# Shaping a minibinder against mouse prostate stem cell antigen

The target is the UPAR/Ly6 domain of mouse prostate stem cell antigen. All structures and binding effects here are computed, not measured.

Target sequence: LQCYSCTAQMNNRDCLNVQNCSLDQHSCFTSRIRAIGLVTVISKGCSSQCEDDSENYYLGKKNITCCYSDLCNVN

Starting binder, 81 residues: NKASAEEINELRRLARQFRRLRRQAEAQGREEEAEEIDFILAMIEELLSAAAKNELKKKVAKEVIRFARKRLKELEKLLNQ

Structure prediction before any mutation:
């Protein structure tokens, strides 16, 4: 499995590095932490235990999106 | 350009201050403020994770520091009335 990979970037175009996953990593993730009035903090990578999640806060939103094919975490 | 040691230390200082305020909010029964603090801490911890990998960009650090400093002052006023 191959996934896009980045840590704590503010722009999706900075998340184009490709990581080769280990054998026990069957998913790609995208993590977004968005504060109102500020840009989104984005991280992407491989995961072995990925679950979709979304949490709303007064100041913003956190979510994790999982997918299961090569380079699927492009967006 | 990568975040400097000064910016990384400022993120650590801010995290300590928010953890202190989280305890105050909890003691006052202010659950909404505690959740706000948890959200801010999650963002700071993500940046500190990037810093540990030598991947934290200075622009990202500066933007989050500016945001966190503003919220810290607002929360200190609210919790220490």
């Amino acid at each position: 499995l191959q996934c896009y990979s980045c840590t704590a970037q503010m722009n999706n175009r900075d998340c184009l590095n490709v990581q080769n996953c280990s054998l026990d990593q069957h998913s790609c993730f995208t993590s977004r932490i968005r504060a109102i009035g500020l840009v989104t903090v984005i991280s992407k990578g491989c995961s072995s235990q990925c679950e979709d999640d979304s949490e709303n806060y007064y100041l913003g939103k956190k979510n994790i999106t999982c997918c299961y094919s090569d380079l699927c975490n492009v967006n | 350009n990568k975040a400097s040691a000064e910016e990384i230390n400022e993120l650590r200082r801010l995290a300590r201050q928010f953890r202190r305020l989280r305890r105050q909010a909890e003691a006052q029964g202010r659950e909404e403020e505690a959740e706000e603090i948890d959200f801010i801490l999650a963002m700071i911890e993500e940046l500190l994770s990037a810093a540990a990998k030598n991947e934290l960009k200075k622009k990202v650090a500066k933007e989050v520091i500016r945001f966190a400093r503003k919220r810290l002052k607002e929360l200190e006023k609210l919790l220490n009335q």

The binder's second helix lies across the target's strands, setting Phe39, Met43 and Leu47 against a surface that includes target Ile33, Val41 and Tyr57. Binder Glu46 hydrogen-bonds to target Ser43. The following loop reaches target Thr7, Gln9 and Asp14, and the third helix rests on target Met10, Ala35, Leu38 and Leu59.

Each mutant is compared with the reference, the best design so far, beginning with this one.

## The second helix and its neighbours

Problem: Binder Leu47 touches target Val41, and binder Glu63 touches target Met10. Briefly, what does L47M+E63V do to predicted binding?

Solution: It impairs it. Met47 adds target Ala8 and Val63 moves to target Val39, while the second helix loses target Lys61 and Lys62. That loss may matter, but neither substitution can be blamed alone.

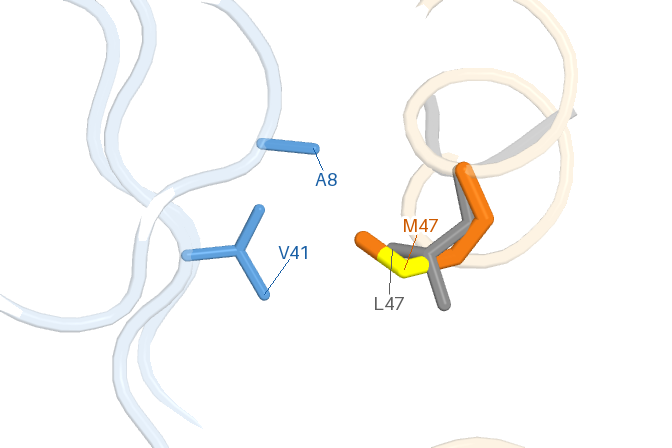
L47M beside target Ala8 and Val41, with the old side chain gray, the new one orange and target residues blue. These views use one predicted model apiece and draw its polar contacts as dashes; only those that persist from model to model count as bonds in the text.

Problem: Binder Ala50 rests against target Thr7, to which binder Glu55 hydrogen-bonds from the loop. Would you expect A50G+E55Q to bind more tightly or more loosely than the reference?

Solution: More tightly, by prediction, and both substitutions are kept. Gly50 only grazes the target, while Gln55 bonds to the backbone of target Thr7 and, through its own backbone, to target Gln9. These bonds may outweigh contacts lost elsewhere, though the credit belongs to the pair.

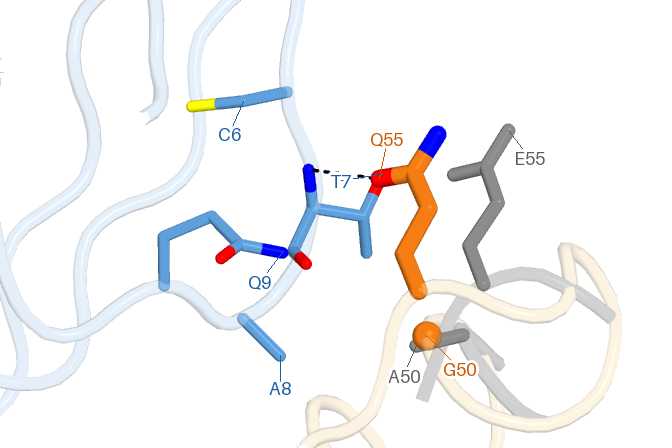
A50G+E55Q beside target Thr7, Ala8 and Gln9.

Problem: Binder Glu46 bonds to target Ser43, and Lys59, on the binder's third helix, touches target Met10. Would E46Y+K59M tighten or loosen the modelled grip?

Solution: Loosen it greatly, leaving no reliable placement of the binder. A bulky ring may not fit where glutamate bonded, but the methionine could also contribute.

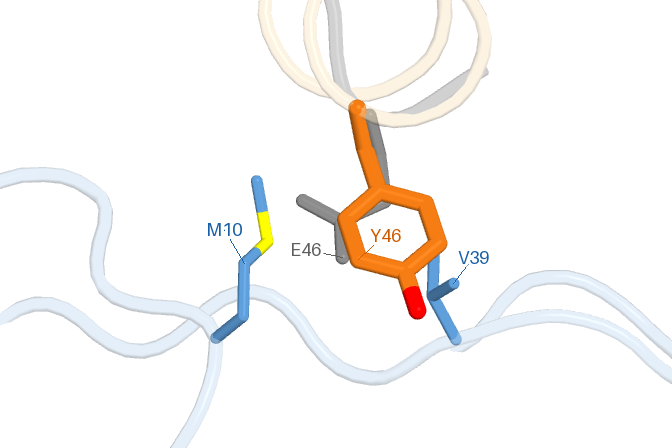
E46Y with target Met10 and Val39, the old binder laid onto the new pose.

Problem: Binder Met43 touches target Ile33, one turn from binder Glu46 and its bond to target Ser43. Can M43A+E46A be regarded as beneficial for predicted engagement?

Solution: No, it is highly detrimental, and the binding arrangement becomes uncertain. Trimming both side chains probably removes nonpolar packing and a polar anchor together.

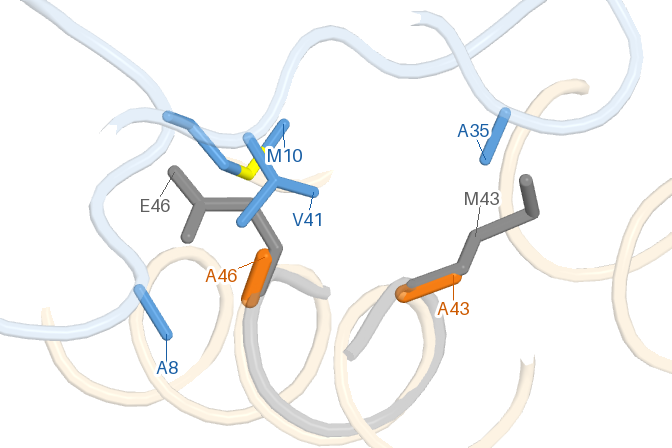
M43A+E46A with target Ala8, Met10, Ala35 and Val41, the old binder laid onto the new pose.

Problem: E46M changes only the binder's partner for target Ser43. In predicted binding, is it an improvement or a regression?

Solution: A regression. Met46 lies against target Ala8, Ile33, Val41 and Ser43, but the hydrogen bond is gone, and binder Leu47 leaves target Val41. Broader packing apparently cannot replace a well-placed bond to the serine hydroxyl.

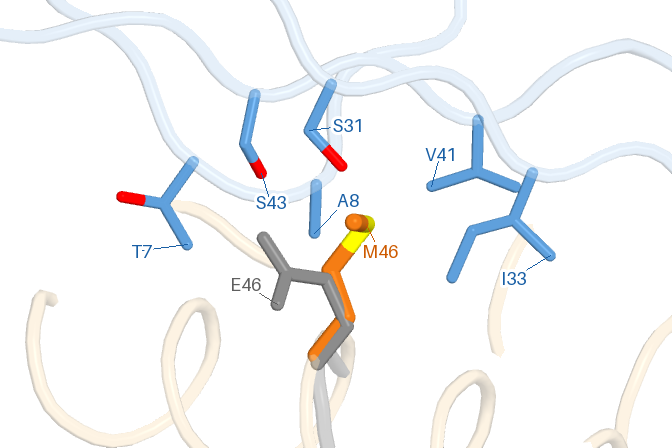
E46M among target Ala8, Ile33, Val41 and Ser43.

Problem: Binder Met43 still leans on target Ile33. In brief, how does M43L affect computed binding?

Solution: It improves it, and this mutant becomes the reference. Leu43 touches both Ile33 and Val41 of the target. Branched and less flexible than methionine, leucine probably fits this nonpolar patch more snugly.

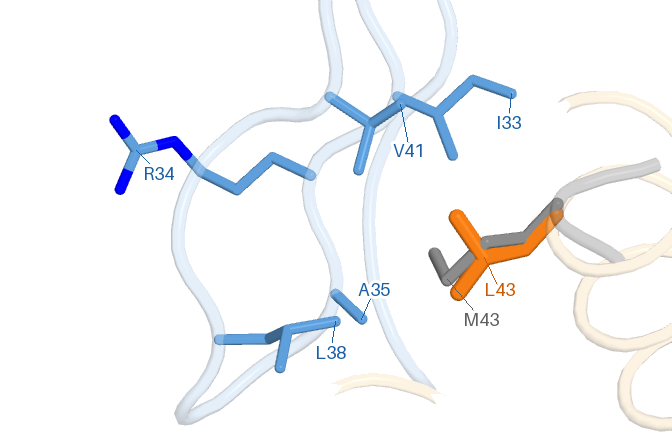
M43L beside target Ile33 and Val41.

## From the Tyr57 face of the target to its Thr7 edge

Problem: Binder Phe39 nestles among target Ile33, Ala35, Tyr57 and Leu59 through Lys62. Could you tell me whether F39H is predicted to bind more tightly or more loosely?

Solution: Far more loosely. His39 bonds to the backbone of target Arg34 but gives up target Ile33, Ala35, Leu59 and Gly60. A smaller, polar ring seems poorly suited to this largely nonpolar site.

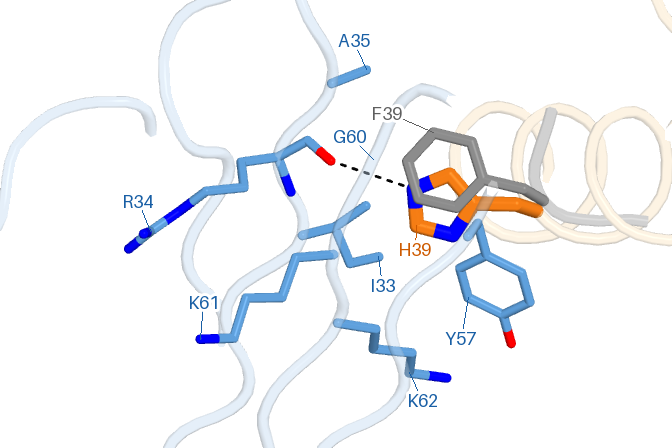
F39H among target Ile33, Arg34, Tyr57 and Lys62.

Problem: Binder Phe39 fills that site, while binder Glu46 holds target Ser43. Would F39A+E46A tighten or loosen the expected grip?

Solution: Loosen it severely, with no trustworthy pose to inspect. Losing both ring and hydrogen bond is the likely cause, though their shares cannot be separated.

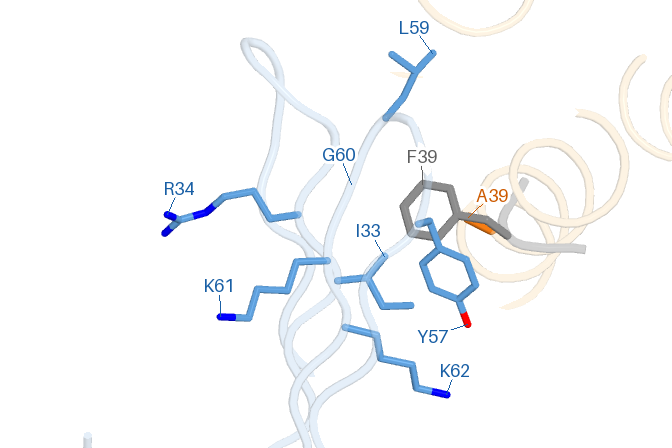
F39A among target Ile33, Tyr57, Leu59 and Lys62.

Problem: Gly50, late in the binder's second helix, only brushes target Thr7 and Ala8. Can G50M be considered beneficial for modelled binding?

Solution: No, it is strongly detrimental, and the binder cannot be placed with confidence. Alanine and glycine both fit here, so the helix may pass too close to the target for a long side chain.

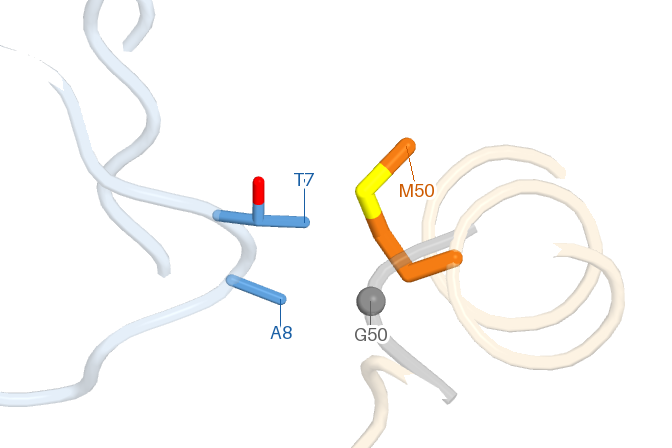
G50M beside target Thr7 and Ala8.

## The rim and centre of the interface

Problem: Glu35, early in the binder's second helix, scarcely reaches target Tyr57. Is E35R a predicted improvement or regression?

Solution: A large improvement, and it is carried forward. Arg35 lies against target Tyr57 and hydrogen-bonds to the backbone of target Asn56. Arginine's length and hydrogen-donating tip plausibly let it do both jobs.

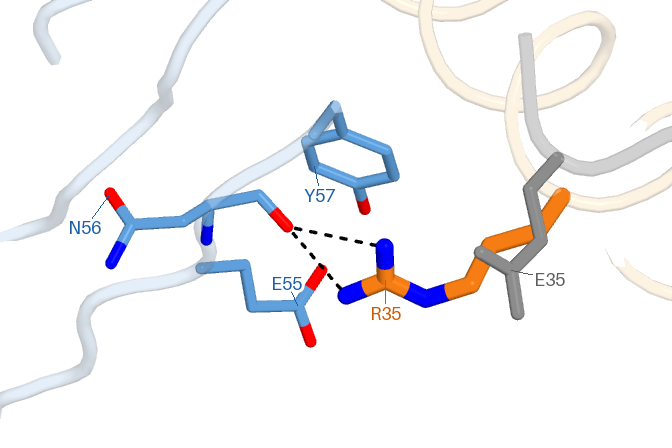
E35R beside target Glu55, Asn56 and Tyr57.

Problem: On the third helix, binder Glu63 now skims target Met10, Leu38 and Val39. Briefly, what does E63A do to predicted binding?

Solution: Essentially nothing, so the reference stands. Ala63 just grazes target Leu38, and a new salt bridge between binder Arg35 and target Glu55 brings no net gain. The glutamate at binder position 63 probably contributes little.

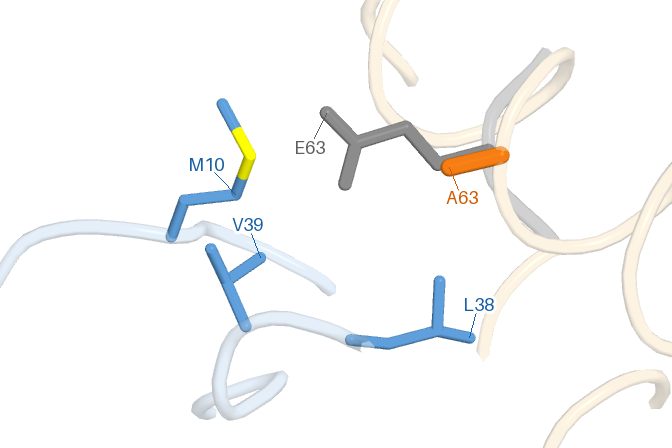
E63A near target Met10, Leu38 and Val39.

Problem: Binder Phe39 spans the site from target Ile33 and Ala35 to Tyr57 and Lys62. Would you say F39M binds more tightly or more loosely in the model?

Solution: Much more loosely. Met39 retains only target Ile33 and Tyr57, and binder Glu36 loses its bonds to the backbone of target Tyr58 and Leu59. Being nonpolar seems insufficient without the broad, flat ring.

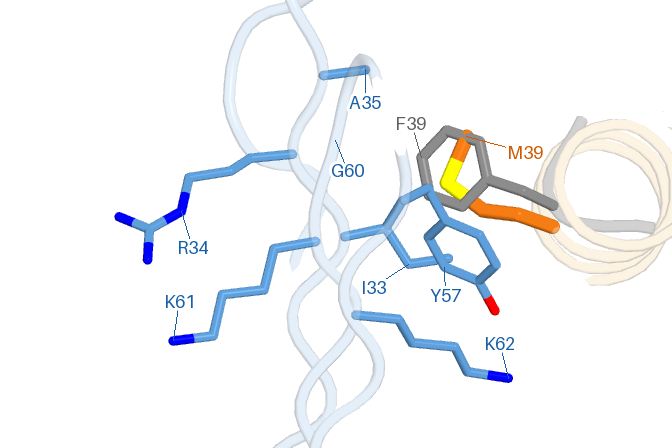
F39M among target Ile33, Ala35, Tyr57 and Lys62.

Problem: Binder Arg35 engages target Asn56 and Tyr57. Would R35L tighten or loosen the computed grip?

Solution: Loosen it. Leu35 hardly meets target Tyr57 and makes no bond to Asn56, while binder Glu36 again loses its bonds to the target backbone. Like glutamate, leucine lacks arginine's reach and donor groups, which may explain why both fare worse.

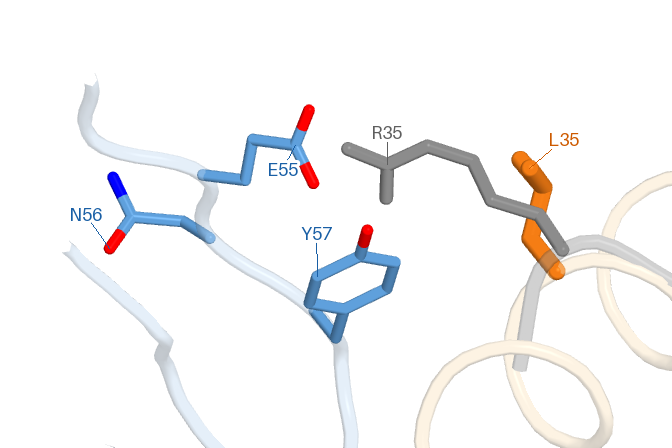
R35L beside target Asn56 and Tyr57.

Problem: Binder Phe39 sits between target Ile33 and Tyr57, and binder Gln55 bonds to target Thr7 and Gln9. Can F39M+Q55E be called beneficial for predicted engagement?

Solution: No, it is very detrimental. Binder Glu55 keeps those bonds and adds another to target Thr7, but Met39 touches only target Tyr57 and Gly60. Since F39M alone is already very costly, it probably accounts for the loss, leaving the effect of Q55E unclear.

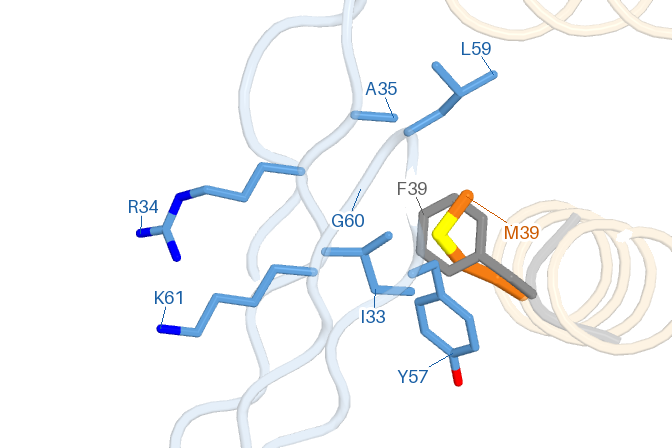
F39M among target Ile33, Tyr57, Leu59 and Gly60.

Problem: Lys53, near the end of the binder's second helix, hydrogen-bonds to target Thr7. In modelled binding, is K53Y an improvement or a regression?

Solution: A slight regression. Tyr53 rests against that threonine without bonding, while binder Glu32 gains a bond to target Tyr58. A polar contact at target Thr7 seems mildly preferable.

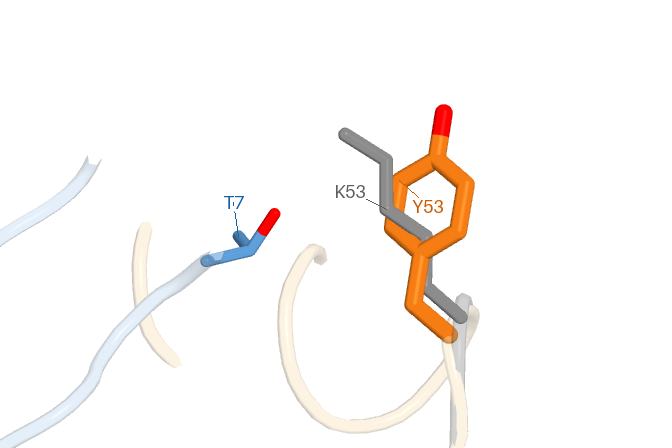
K53Y beside target Thr7.

## The whole interface

The best design carries E35R+M43L+A50G+E55Q. It is predicted to bind far better than the start, with a confidently modelled interface.

Final sequence: NKASAEEINELRRLARQFRRLRRQAEAQGREEEAREIDFILALIEELLSGAAKNQLKKKVAKEVIRFARKRLKELEKLLNQ

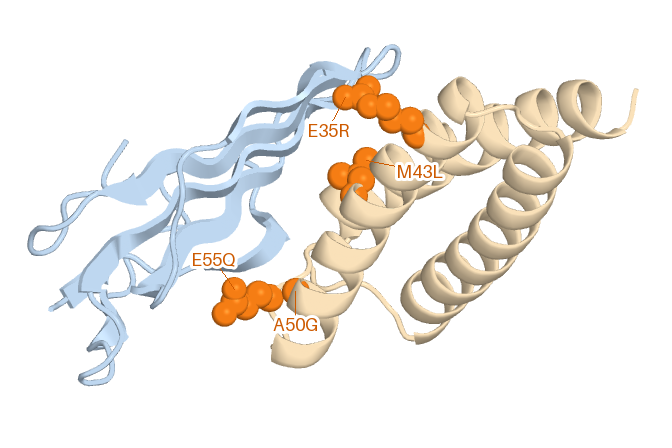
The final complex, with the target pale blue, the binder pale orange and side chains that differ from the start as orange spheres.

What does this target want? The predictions favor a binder helix with phenylalanine at 39, between target Ile33 and Tyr57, and leucine at 43, against target Ile33 and Val41. Around that nonpolar centre they favor hydrogen bonds: arginine at 35 for the backbone of target Asn56, glutamate at 46 for target Ser43 and, more mildly, lysine at 53 for target Thr7. Binder Gly50 and Gln55 are favored as a pair, while position 63 accepts alanine as readily as glutamate.

In the binder, the predictions discourage replacing the phenyl ring at 39, putting a long side chain at 50, and trading the hydrogen bonds at 35 or 46 for nonpolar side chains.